Designing a minibinder against a TetR C-terminal domain protein

The target is a Hyphomicrobiales protein containing a Proteobacteria-type C-terminal domain of the TetR transcriptional regulators. Its site is mostly helical, with aromatic and aliphatic side chains alongside several charged ones.

Target sequence: MLTRLGKAFVEFLCQPSGISPLRTVMSIAERMPEVGRSFYEAGPMCGITRLGAHLDAQVEARVLKIEDTEVAAAQALDSCQSTMFKPLLFNAGGAPTEERVAYVVGIAVRTFLAAYQRR

Starting minibinder, 91 residues: SREEVDEVVALLMAWIRDVIFFSGDIEEAEEHLIKILRILKGRKLSKEEADELISKVREAAKNSKTLEEMRKKMEKVLEEYKKKAYAEAAQ

Predicted structure:
């Protein structure tokens, strides 16, 4: 379940149709901070909040042990994009293959479970 | 200018894409899309452009049963905006 979510998230982030517009939003955010805040609140923050709510349910079910589910959710999403999103953002690499996405997301999920899975 | 239109189009594209992907339901997506249009009103968008786009967001939300349907309608809204805005900038 976590692996499927991480793959969908990275595939979304790395879409060519999203990268160039995102650079423009970042440029505008410096001049109009309210645009930047609204973009973050409507996108990334929503994703973190929804994953955090899922993690809360897993903690209540005693599947996971997590002190701060919001931070854990944010870190899980951040780790899924390693080596793939930033190169695209800086125009320093191409779109990752499906195999590459699965490989990196797999490492991220394994790291997450090593930290938070109840013993 | 064309550069100004490029900037607004990129902003709207990014916003529509992210809002639809991250929102939990149509009502949430509608709220977020209207919020940015209000922020841009009288700045990056004329009052008339912003009001027209807000109206189209409300219509898309009303006429959609799923976020996927709303996304398709909003992509069409963006394409119509692009046509009009670029045509005006070319004058």
């Amino acid at each position: 379940m976590l692996t499927r979510l991480g793959k969908a998230f990275v595939e979304f982030l790395c879409q060519p149709s999203g990268i160039s517009p995102l650079r423009t939003v970042m440029s505008i955010a410096e001049r109009m901070p309210e645009v930047g805040r609204s973009f973050y609140e409507a996108g990334p923050m929503c994703g973190i909040t929804r994953l955090g709510a899922h993690l809360d349910a897993q903690v209540e079910a005693r599947v996971l042990k997590i002190e701060d589910t919001e931070v854990a959710a944010a870190q899980a999403l951040d780790s899924c994009q390693s080596t793939m999103f930033k190169p695209l953002l800086f125009n320093a690499g191409g779109a990752p293959t499906e195999e590459r996405v699965a490989y990196v997301v797999g490492i991220a999920v394994r790291t997450f479970l090593a930290a938070y899975q109840r013993r | 200018s064309r550069e100004e239109v490029d900037e607004v189009v990129a902003l709207l594209m990014a916003w529509i894409r992210d809002v639809i992907f991250f929102s939990g339901d149509i009502e949430e997506a509608e709220e977020h899309l209207i919020k940015i249009l209000r922020i841009l009103k009288g700045r990056k968008l004329s009052k008339e452009e912003a009001d027209e786009l807000i109206s189209k967001v409300r219509e898309a939300a009303k006429n959609s049963k799923t976020l996927e349907e709303m996304r398709k309608k909003m992509e069409k809204v963006l394409e119509e905006y692009k046509k009009k805005a670029y045509a005006e900038a070319a004058q």

All structures and binding outcomes here are computed predictions, and none comes from an experiment. Each trial edits the reference, meaning the best design so far. Edited residues always belong to the binder.

1. L11 in helix 1 rests against target I28 and V35. Is L11→A worth pursuing for binding? No, it is predicted to bind worse. Alanine only grazes target V25 and I28, so it is probably too short to fill this hydrophobic patch.

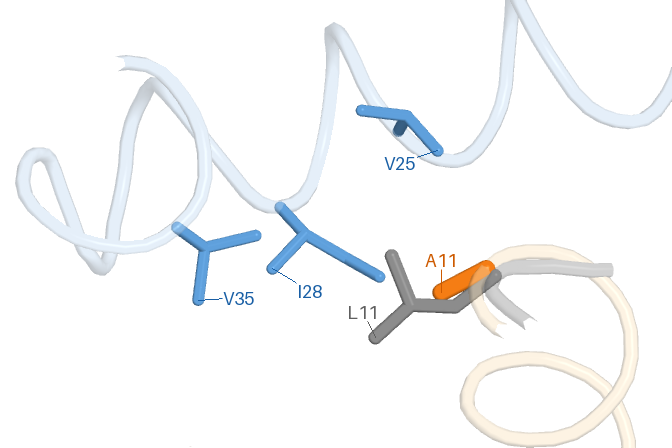
L11→A beside target V25, I28 and V35, with the old side chain gray, the new one orange and target residues blue. Throughout, dashed lines are the polar contacts of just the one model drawn; the description keeps to bonds found in a majority of the models.

2. R17 in helix 1 hydrogen-bonds to target Q15 and the F12 backbone, and touches F12, Q15 and G18. The binder's loop residue K44 lies on target M32, near the like charge of R31. How do R17→K and K44→I affect the bound state? The modelled complex is destabilised. K17 trades arginine's contacts for a hydrogen bond to target S17, while I44 keeps M32. Losing arginine's network is the likely cost, though neither edit is tested alone.

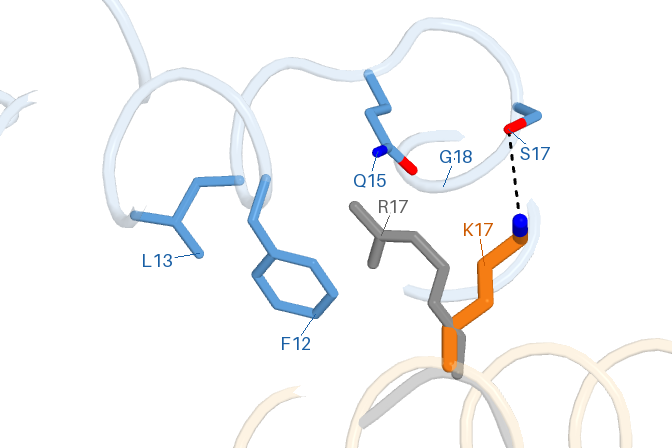
R17→K with target F12, Q15, S17 and G18.

3. L40 in helix 2 only brushes target V35. Does L40→E leave affinity intact? No, predicted affinity drops sharply, and the binder cannot be placed reliably. So light a contact does not explain the loss, though a charge may be poorly tolerated in these nonpolar surroundings.

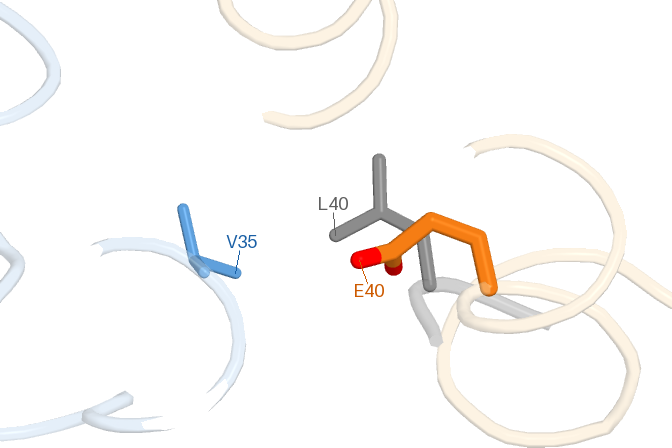
L40→E with target V35.

4. E7 in helix 1 lies against target I28 and forms a salt bridge with R31. After E7→P, does the binder hold on more or less avidly? Less avidly, the prediction suggests. Proline skims target T24 and I28 and makes no salt bridge. Lacking a backbone NH, it may also disturb the helix.

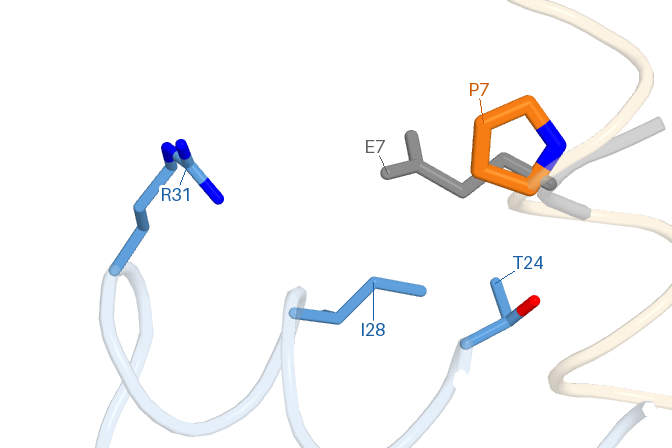
E7→P with target T24, I28 and R31.

5. In helix 1, L11 contacts target I28 and V35, and D18 contacts target F12 and F39. Is L11→K with D18→S worth pursuing? No, computed binding is far worse, with no dependable arrangement of the complex. Burying lysine's charge in a hydrophobic patch is a plausible cause, but serine's share cannot be separated.

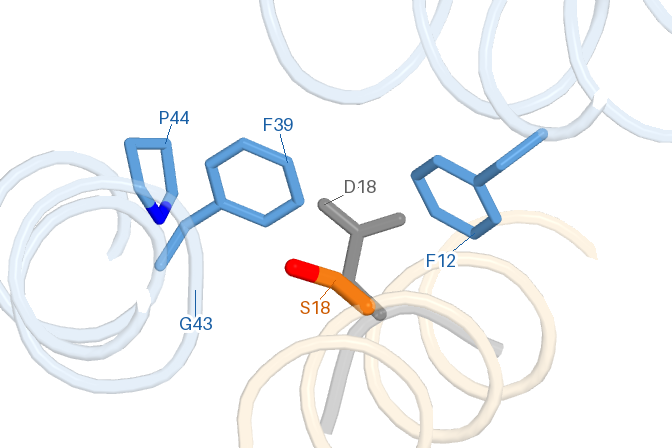
D18→S with target F12, F39, G43 and P44.

6. L11→I replaces the leucine on target I28 and V35 with its isomer. What is the impact on the bound state? It is predicted to be stabilised, and this variant becomes the reference. I11 keeps I28 but lets go of V35. Binder W15 gains target V25, while binder A14 eases off target P21. Isoleucine's branching may let the helix settle differently while still covering I28.

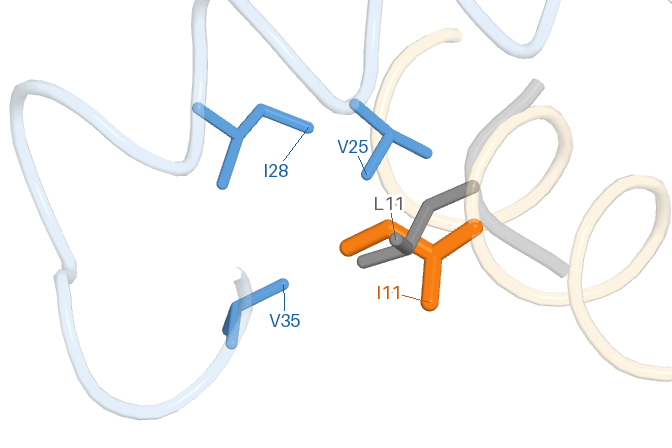
L11→I with target V25, I28 and V35.

7. G24, in a binder loop, scarcely reaches target R50. Does G24→D leave affinity intact? Yes, predicted affinity is about the same, and the reference stays. Aspartate forms a salt bridge with R50, but the attraction may only repay the cost of displacing water and restricting the loop.

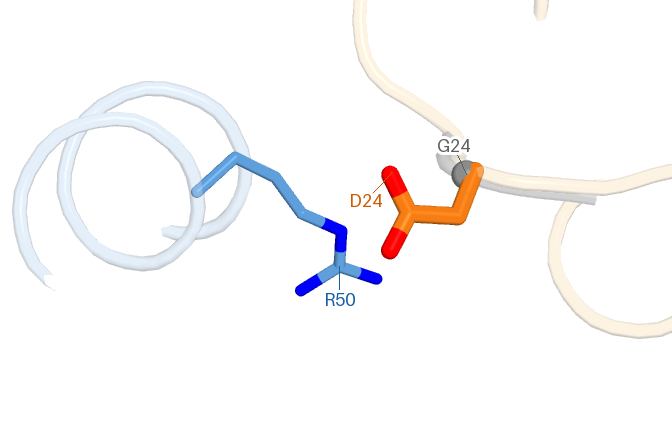
G24→D with target R50.

8. E7 meets target I28 and R31, while F21, further along helix 1, sits against target F9 and F12. After E7→D and F21→K, is binding more or less avid? Less avid, as modelled. D7 retains both packing and salt bridge, whereas K21 keeps only F12. Binder V19 and I11 gain contacts, but R17 loses target F12 and W15 loses target V25. The missing aromatic ring seems the likelier cause, although the pairing leaves this open.

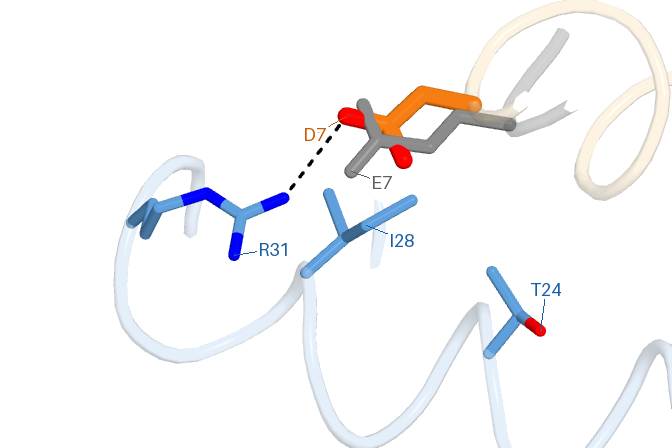
E7→D with target T24, I28 and R31.

9. In helix 1, A14 lightly touches target P21, V25 and F39, and I20 has no lasting target contact. Is A14→L with I20→F worth pursuing? Yes, it is predicted to bind better, and both edits enter the reference. L14 nestles against target L22, V25 and F39, although binder R17 loses its Q15 hydrogen bond and G18 contact. F20 makes no consistent contact either. Leucine probably fills spare hydrophobic space, but the gain belongs to the pair.

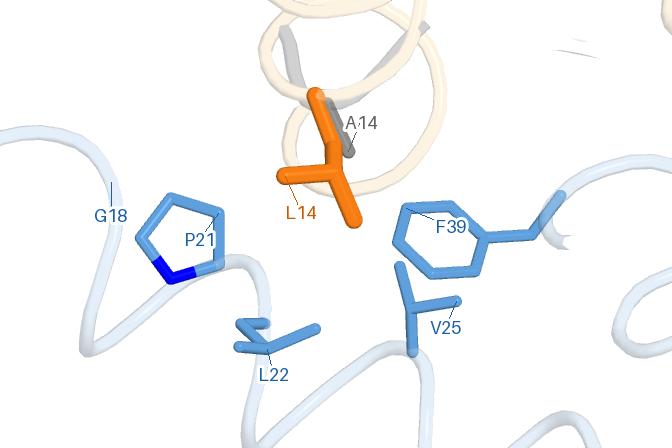
A14→L with target P21, L22, V25 and F39.

10. E7 still leans on target I28 and pairs with R31. How would you characterise the effect of E7→I? The computed bound state is greatly destabilised, and no trustworthy placement emerges. Isoleucine might suit I28 but cannot pair with arginine, which suggests that the acidic group matters.

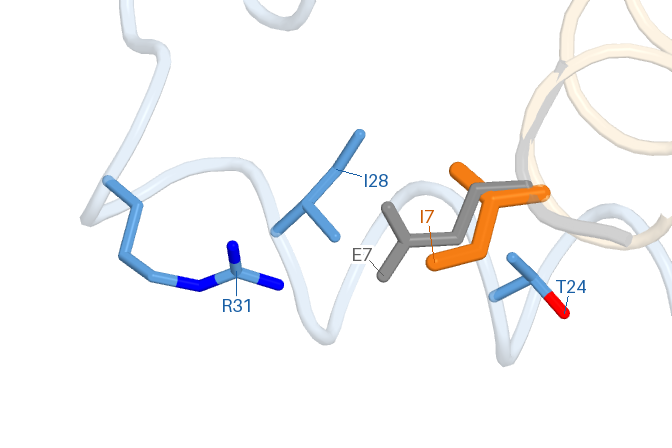
E7→I with target T24, I28 and R31.

11. E7→T changes that same partner of target I28 and R31, while E28→W changes a helix 2 residue that grazes target C46 and R50. Is affinity preserved? No, predicted affinity falls steeply, leaving the binder's position uncertain. This fits the earlier losses on removing the acid at position 7, though the bulky tryptophan could also contribute.

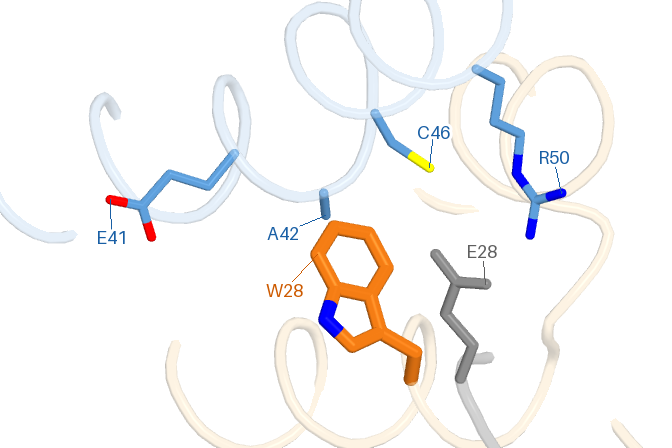
E28→W with target E41, A42, C46 and R50.

12. D18 lies against target F12 and F39. After D18→V, does the binder bind more or less avidly? More avidly, by prediction, and the edit joins the reference. V18 contacts target F39 and A42. Binder R17 recovers its Q15 hydrogen bond and G18 contact, and binder F21 reaches target A8. Valine probably suits this nonpolar surface because it avoids stripping water from a carboxylate.

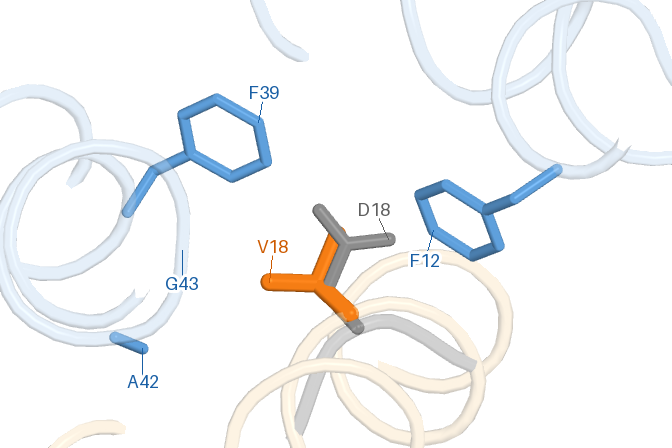
D18→V with target F12, F39, A42 and G43.

13. F21 now touches target A8, F9 and F12. Is F21→L worth pursuing? No, it is predicted to bind far worse. Leucine keeps A8 and F12 but misses F9. Binder E28 also loses a salt bridge that it makes with target R50 in this reference, while binder K44 gains target I28. Both replacements of F21 lose F9, suggesting that the ring's reach matters beyond simple hydrophobicity.

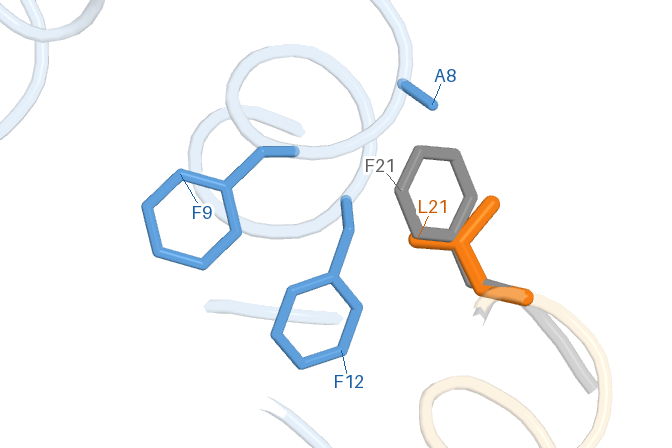
F21→L with target A8, F9 and F12.

14. R17 hydrogen-bonds to target Q15 and the F12 backbone while resting on F12 and G18. What does R17→L do to the bound state? The modelled complex is strongly destabilised and has no reliable geometry. Leucine's side chain cannot donate hydrogen bonds, and lysine did not reproduce the originals, so arginine's long reach and branched polar tip are probably important.

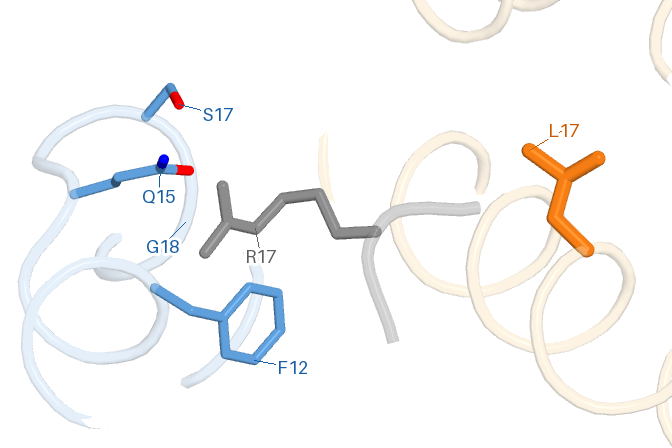
R17→L, overlaid on the reference pose, with target F12, Q15, S17 and G18.

15. M13 in helix 1 lies on target P21, and E28 pairs with target R50. Do M13→E and E28→R leave affinity intact? Yes, computed affinity is essentially unchanged, and the reference is kept. E13 only brushes P21, R28 finds no stable partner on the target, and binder F21 loses target A8. These contacts appear dispensable, unless the edits offset each other.

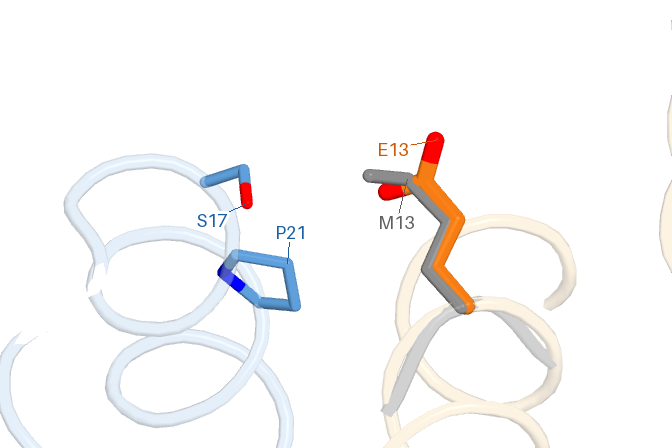
M13→E with target S17 and P21.

16. F22 in helix 1 contacts target F9, F12, G43, C46 and G47, and its backbone hydrogen-bonds to R50. The binder's loop residue R43 touches target M32 and pairs with E34. After F22→M and R43→K, is binding more or less avid? Apparently neither: predicted binding is about the same, so neither edit is kept. M22 retains G43, C46 and the hydrogen bond, and K43 preserves arginine's contacts. Binder V18 loses target A42, and F21 loses target A8. The replacements seem to conserve enough of the original chemistry.

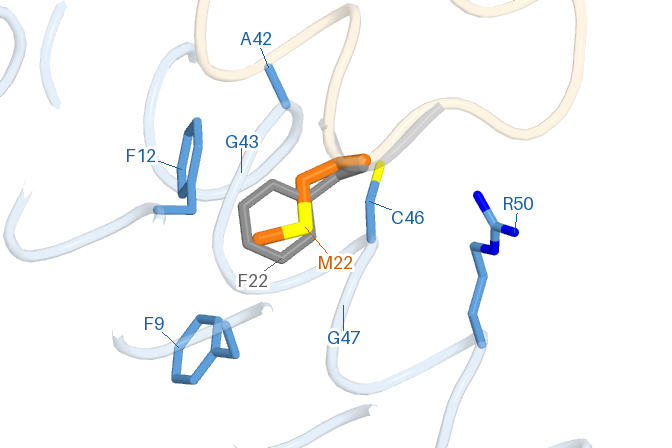
F22→M with target F9, F12, G43, C46, G47 and R50.

The best design is the one from trial 12, which carries L11→I, A14→L, D18→V and I20→F and is predicted to bind far better than the start.

Final sequence: SREEVDEVVAILMLWIRVVFFFSGDIEEAEEHLIKILRILKGRKLSKEEADELISKVREAAKNSKTLEEMRKKMEKVLEEYKKKAYAEAAQ

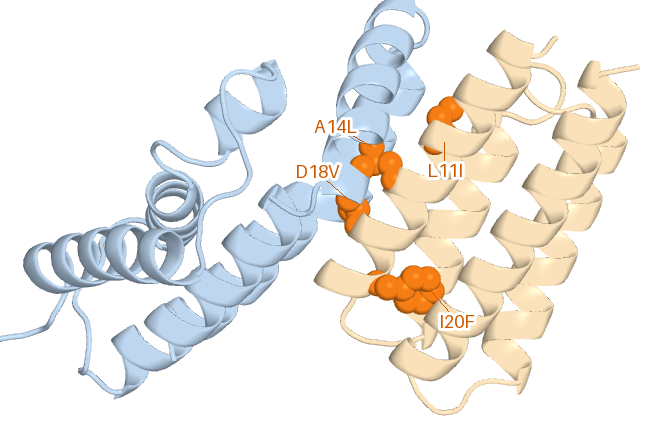
The final complex, with the target pale blue, the binder pale orange and side chains that differ from the start as orange spheres.

Against this target, the predictions favor a hydrophobic face on binder helix 1: isoleucine at 11 against target I28, leucine at 14 against L22, V25 and F39, and valine at 18 against F39 and A42. L14 is tested only together with F20. Binder W15, never edited, lies among them on target V25, V35, S38 and F39.

They also favor an acid at binder position 7 to pair with target R31, arginine at 17 to hydrogen-bond with target Q15 and the F12 backbone, and phenylalanine at 21 to reach target F9 and F12. Binder positions 13, 22, 28 and 43 tolerate certain paired replacements, and a salt bridge to target R50 brings no evident predicted gain.

The predictions argue against removing the acid at 7, shrinking 11 to alanine, replacing R17 or taking the ring from 21. They also disfavor glutamate at 40 and probably any charge on the hydrophobic face at 11 or 18.